# Shaping a nanobody against an acyl carrier protein

The site on this betaproteobacterial acyl carrier protein posed a mixed chemical problem. Hydrophobic side chains lay among acidic ones on a helix, beside a short strand and a proline-containing loop. A binder had to cover the greasy surface while accommodating charges and backbone groups that would otherwise interact with water.

Target sequence: MSSLPVIQKMLVEEFGLTPEQVQPDSQLDELGVDSLATVEFMFMLEDRFKLKMSGEPVPIKTVGDIAKEVDAAMEKQGISLTDN

Starting nanobody: QVQLVETGGGLVQPGGSLRLSCTASGFTFSNYPMRWVRQAPGKGLEWLSGISDNGDSTTYADSVKGRFTISRDNAKNTLYLQMNSLQPDDTAVYFCAAIIFREEDGAVIFTGSEYWGQGTQVTVSS

Folding the sequences together gives this model.
């Protein structure tokens, strides 16, 4: 199961965006989510999904890039999106 | 060796104020965005606020927005947190952290790496 819907919901809630703004190809900087906010959001996701992102450098530019990394980390660690 | 040392914690009455400091050594402080995080007794870590490397951009968690102010003085290698209108549920150990990331070709290069301090206790009680 993809993390994208949860990530989209969190972006709407945390940054006051609309669902229409947080499409997979949407660029974070164009939504007003700067580099610091992006990194802090990635840390929020680690806490939410109880996971550790890899230590390898990962380029994050779009909403979809976030979901791709979260999905990859969850698959590697065997973590499920059954969080209620 | 990298070191972050928090100071300024203590006991304060509800409605009071405290100013925390975080002094950095062993790395180029001005190259790193910083954040404040706290841990209340028996709870997990709660992110509070972040600040860009030059101080021009700040972020706040809803729980502290309007009450806490993050700032930095790069000439002194020091990060600050001004905490106003403190309440008992603000009681926690407060940590500073240095965020390691960079930008390349319009993308944020995320590694998940941080440097952490050892924390300072803040207790809000009558």
């Amino acid at each position: 199961m993809s993390s994208l819907p949860v990530i989209q919901k969190m972006l709407v809630e945390e940054f006051g965006l609309t669902p229409e703004q947080v499409q997979p190809d949407s660029q974070l900087d164009e939504l007003g989510v700067d580099s610091l906010a992006t990194v802090e959001f990635m840390f929020m996701l680690e806490d939410r999904f109880k996971l550790k992102m890899s230590g390898e450098p990962v380029p994050i530019k779009t909403v979809g890039d976030i979901a791709k990394e979260v999905d990859a980390a969850m698959e590697k660690q065997g973590i499920s999106l059954t969080d209620n | 060796q990298v070191q972050l040392v928090e100071t300024g914690g203590g006991l304060v009455q509800p409605g009071g104020s405290l100013r925390l400091s975080c002094t950095a050594s062993g790395f180029t402080f001005s190259n790193y965005p910083m954040r404040w995080v706290r841990q209340a007794p028996g709870k997990g870590l709660e992110w509070l606020s972040g600040i860009s490397d030059n101080g021009d951009s700040t972020t706040y968690a809803d729980s502290v927005k309007g009450r806490f102010t993050i700032s930095r003085d790069n000439a002194k290698n020091t990060l600050y947190l001004q905490m106003n209108s403190l309440q008992p549920d603000d009681t926690a150990v407060y940590f500073c952290a240095a965020i390691i990331f960079r930008e390349e070709d319009g993308a944020v290069i995320f590694t998940g790496s941080e440097y952490w301090g050892q924390g300072t206790q803040v207790t809000v009680s009558s």

Every structure and binding outcome here came from computation, and none from experiment. Numbering is sequential along each chain, not by an antibody scheme.

At the start, the nanobody's third variable loop, CDR3, made most of the contacts. Its Val108 and Phe110 formed backbone hydrogen bonds with target Ile60 and Val58, and the Phe110 ring lay against target Val39, Met42, Phe43 and Met53. Each mutant was compared with the reference, meaning the best design so far.

## P33A + E103K + A107Y

The P33A + E103K + A107Y mutant came out ahead in the prediction and became the reference. In CDR3, Tyr107 kept alanine's contacts with target Pro59 and Lys61 and added Ile60. Binder Lys103 still touched target Ser35 but lost glutamate's hydrogen bond, while CDR1 position 33 remained peripheral. The broad tyrosine ring may have covered the strand better, though the substitutions were not separated.

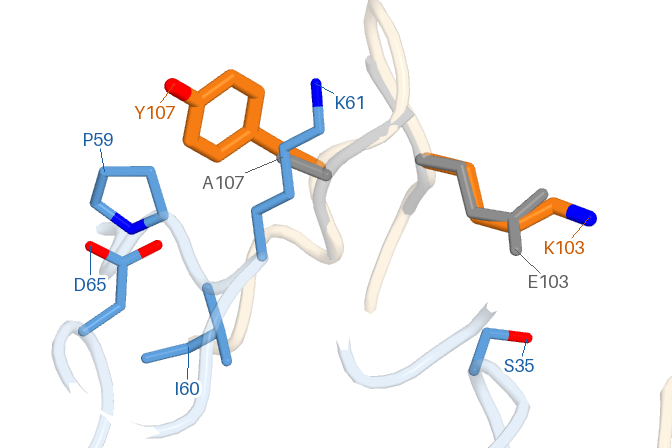
A107Y and E103K near target Ser35, Pro59, Ile60 and Lys61, with old side chains gray, new ones orange and target residues blue. Only one of the repeated predictions is pictured each time, with dashes for its possible hydrogen bonds; the text follows the consensus of the predictions, so the two can differ.

## I51V + T111N + G112Q

By the score, I51V + T111N + G112Q was far inferior. Binder Thr111 had rested on target Gly55 and Pro57, whereas binder Ile51 and Gly112 had only grazed the surface. The mutant could not be placed reliably, so its contacts offered no explanation.

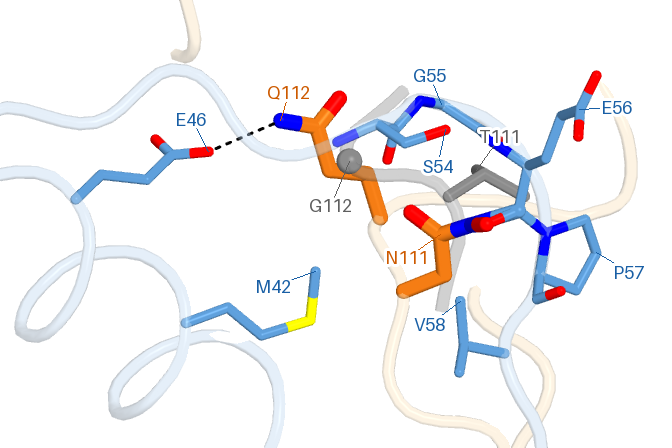
T111N and G112Q beside target Ser54, Gly55, Glu56 and Pro57.

## R35F + T111H

R35F + T111H fell far behind in the prediction. Rings replaced CDR1 Arg35, which had lain against target Phe43, and CDR3 Thr111, beside the target loop. Either might have fitted poorly, but no dependable complex emerged to show which.

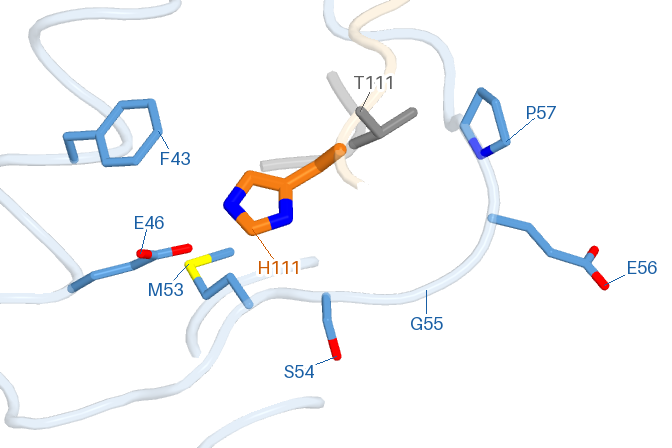
T111H near target Met53, Gly55 and Pro57.

## R35M + T58W + I109Y

The combination R35M + T58W + I109Y was inferior by the score. It removed the charge of binder Arg35, enlarged a marginal CDR2 residue and put a ring where binder Ile109 had met target Pro57 and Pro59. The new arrangement was too uncertain to single out a cause.

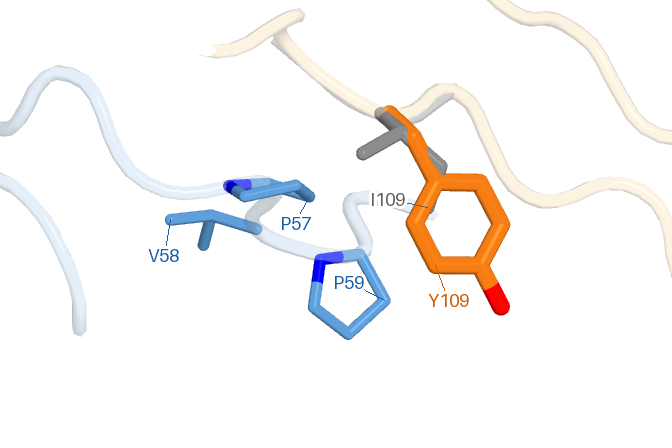
I109Y alongside target Pro57, Val58 and Pro59.

## R35Q

On its own, R35Q came out far behind in the prediction, with no trustworthy placement. Glutamine is shorter than arginine and neutral. The binder therefore probably benefited from arginine's reach toward target Phe43, its positive charge near an acidic helix, or both.

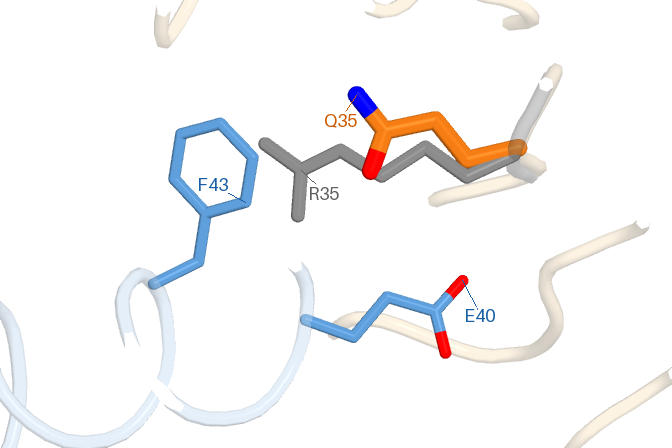
R35Q laid onto the earlier design's pose, with target Glu40 and Phe43.

## I51Y + F110I + E114D

The score rated I51Y + F110I + E114D far inferior. Binder Phe110 had covered the hydrophobic patch, and binder Glu114 had touched target Phe43. Shrinking both plausibly cost packing, although the new geometry was unresolved and the bulkier CDR2 residue could also have mattered.

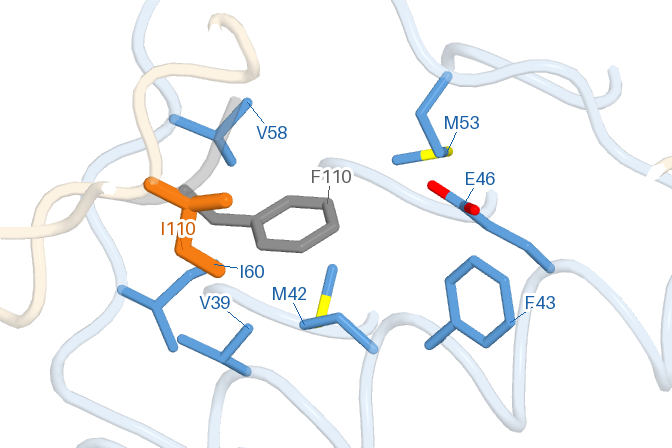
F110I among target Val39, Met42, Phe43 and Met53.

## G112S

The single substitution G112S came out behind in the prediction and left the binding mode uncertain. Binder Gly112 had scarcely reached target Phe43. Glycine fits tight spaces and adopts backbone angles that other residues resist, so its value may have lain in shaping CDR3.

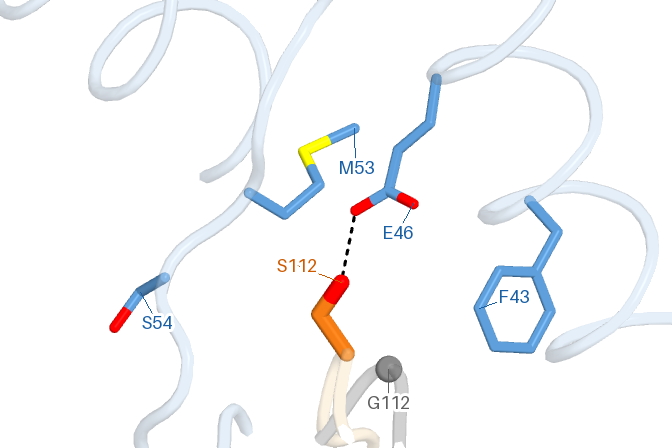
G112S near target Phe43, Glu46, Met53 and Ser54.

## Y107I

With Y107I, the design was far inferior by the score. Binder Tyr107 had spanned target Pro59, Ile60 and Lys61, and the mutant gave no convincing complex. Hydrophobicity alone seemed insufficient here, perhaps because branched isoleucine lacks the flat face that a ring presents to proline.

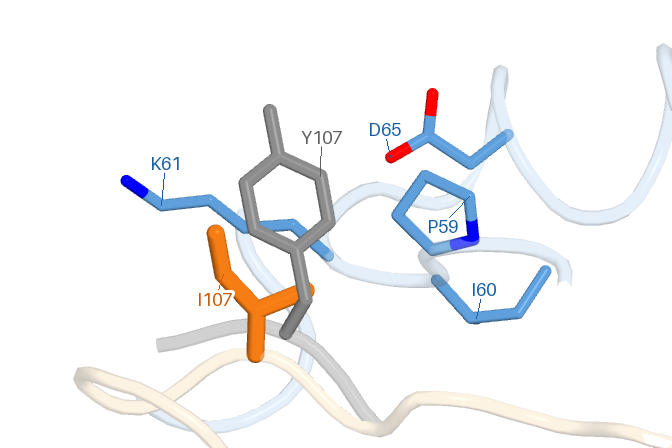
Y107I beside target Pro59, Ile60, Lys61 and Asp65.

## Y107G + T111I + G112H

The prediction put Y107G + T111I + G112H far behind. No reliable contacts were available, but this mutant removed both the binder's Tyr107 ring and its Gly112. Replacing either had already proved costly, so the effect of T111I could not be judged.

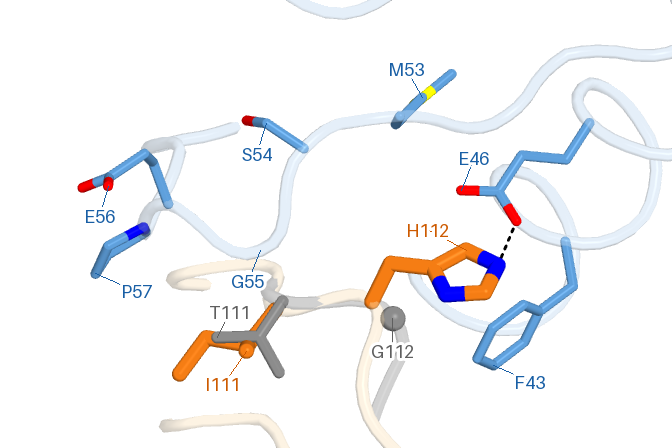
G112H and T111I near target Phe43, Met53, Gly55 and Pro57.

## I99L + R102Y + S113Y

I99L + R102Y + S113Y was superior by the score, and all three CDR3 substitutions were carried forward. Binder Tyr113 reached target Ser54, where serine had made no lasting contact. Binder Leu99 touched target Val39 and Phe43 more lightly than isoleucine had, and position 102 still lacked a steady partner. Elsewhere, binder Thr59 gained contact with target Leu36. Wider coverage may have helped, but no single substitution could take the credit.

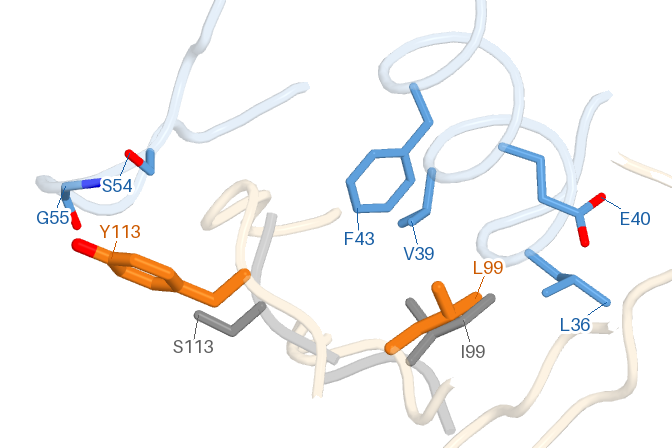
I99L and S113Y with target Val39, Phe43, Ser54 and Gly55.

## E114Q

E114Q came out ahead in the prediction and entered the reference. Like glutamate, the CDR3 glutamine lay against target Phe43. However, binder Arg35 now formed a salt bridge with target Glu40, while binder Thr59 lost its hydrogen bond to that residue and its packing against target Leu36. Because glutamine keeps glutamate's size without its charge, it may have eased repulsion from the acidic target or freed the arginine to pair across the interface.

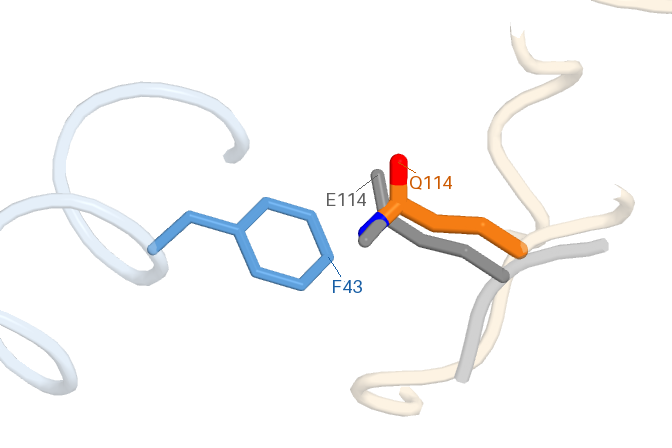
E114Q next to target Phe43.

## T59N

T59N finished about level in the prediction and was not kept. In CDR2, threonine had brushed target Leu36, Ala37 and Glu40, whereas asparagine settled against Leu36. That closer contact brought no clear predicted benefit.

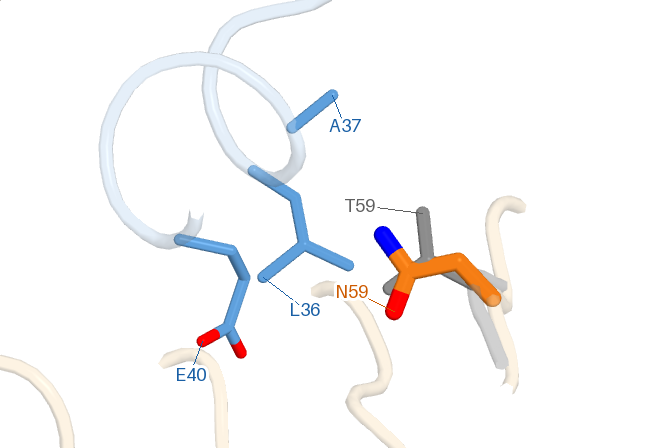
T59N near target Leu36, Ala37 and Glu40.

## S57R + L99N + I109F

The S57R + L99N + I109F mutant was far inferior by the score and had no well-defined placement. Binder Ser57 had hydrogen-bonded to target Asp34, and binder Leu99 had by now nestled against target Val39 and Phe43. Disturbing that bond or putting a polar amide on greasy surface could have explained the drop, as could the ring at binder position 109.

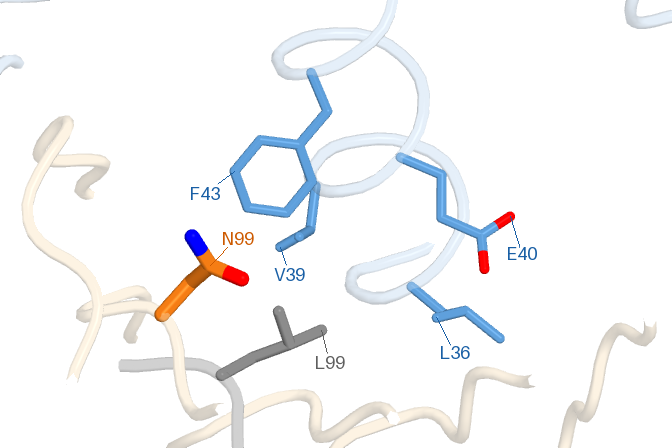
L99N beside target Leu36, Val39, Glu40 and Phe43.

## Y107T + F110Y

Y107T + F110Y landed far behind in the prediction. Binder Tyr110 kept phenylalanine's contacts and added a hydrogen bond to target Glu46, but binder Thr107 retained only target Pro59, losing Ile60 and Lys61. Reduced strand coverage was a likely cause, consistent with Y107I. The new hydroxyl may also have cost more to remove from water than its bond repaid.

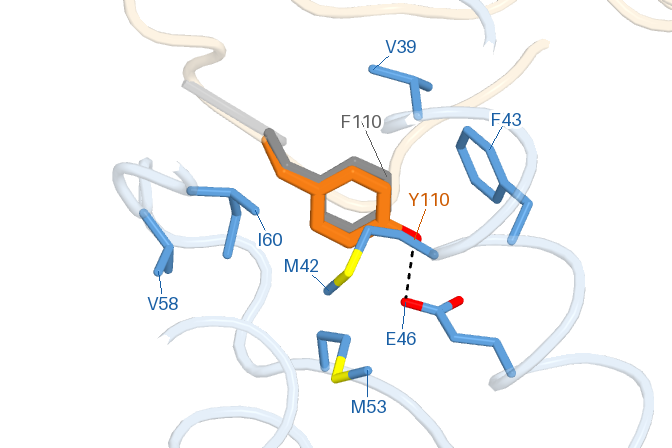
F110Y among target Val39, Met42, Phe43, Glu46 and Met53.

## I109M + Y113Q

By the score, I109M + Y113Q was superior, making it the new reference. Binder Met109 still lay on target Pro57 and Pro59, and binder Gln113 touched target Gly55 as tyrosine had. The gains appeared nearby: binder Tyr102 met target Pro57, binder Phe110 added packing against target Val58, and binder Thr111 formed a backbone hydrogen bond with target Gly55. The two flexible side chains may have let CDR3 settle more closely.

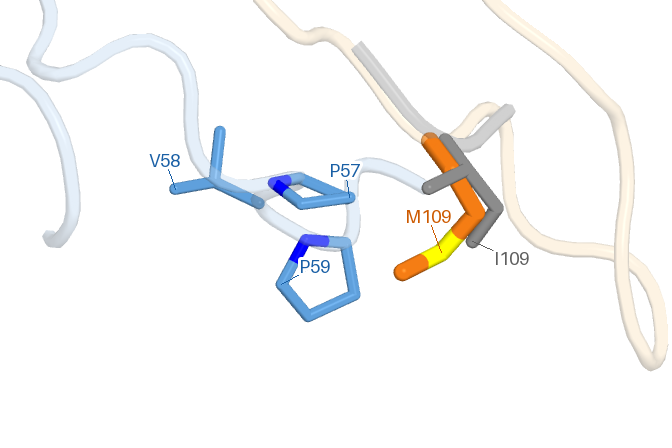
I109M alongside target Pro57, Val58 and Pro59.

## R35T + I51R + F101L

R35T + I51R + F101L came out far behind in the prediction. Binder Thr35 touched target Glu40 but lacked arginine's salt bridge and its contact with target Phe43. Binder Leu101 kept target Val39 while trading Ser35 for Leu36, and binder position 51 stayed marginal. The hydrogen bonds from binder Trp47 to target Glu40 and from binder Thr111 to target Gly55 also disappeared. Losing Arg35 probably contributed, given R35Q.

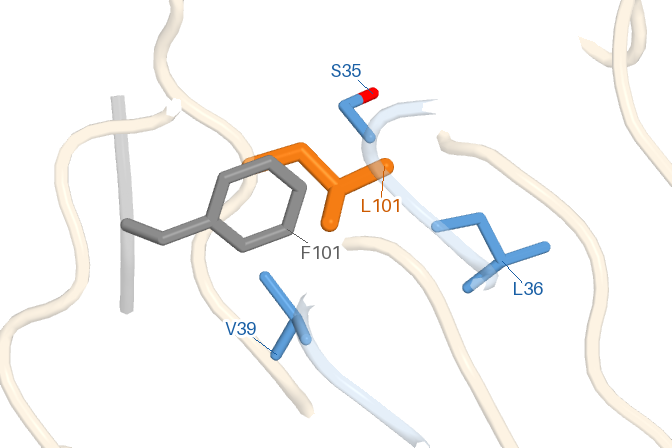
F101L near target Ser35, Leu36 and Val39.

## The resulting design

The best design was the reference established by I109M + Y113Q. It carried P33A + I99L + R102Y + E103K + A107Y + I109M + S113Q + E114Q and came out far ahead of the start in the prediction, with a confidently modelled interface.

Final nanobody: QVQLVETGGGLVQPGGSLRLSCTASGFTFSNYAMRWVRQAPGKGLEWLSGISDNGDSTTYADSVKGRFTISRDNAKNTLYLQMNSLQPDDTAVYFCAALIFYKEDGYVMFTGQQYWGQGTQVTVSS

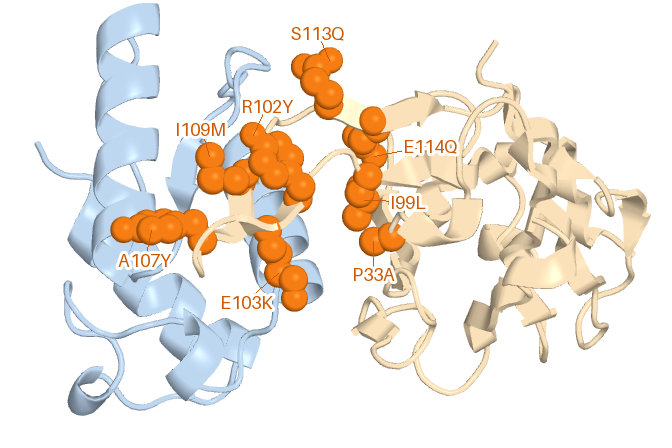
The whole final complex, with the target pale blue, the binder pale orange and side chains that differ from the start as orange spheres.

## What this target wanted from a binder

The predictions favored a CDR3 whose backbone paired with target Ile60, Val58 and Gly55 through binder positions 108, 110 and 111. Around that pairing, they favored binder Phe110 on the hydrophobic patch, a broad aromatic ring at 107 and glycine at 112. Aliphatic residues at binder positions 99 and 109 also appeared suitable, although these positions, like 110, were changed only in combinations.

Near target Glu40 and Phe43, the predictions preferred a long, positive arginine at binder position 35 and neutral glutamine over glutamate at 114. The clearest changes to avoid were replacing binder Arg35 or Gly112 and removing the Tyr107 ring, since every mutant that did so came out behind.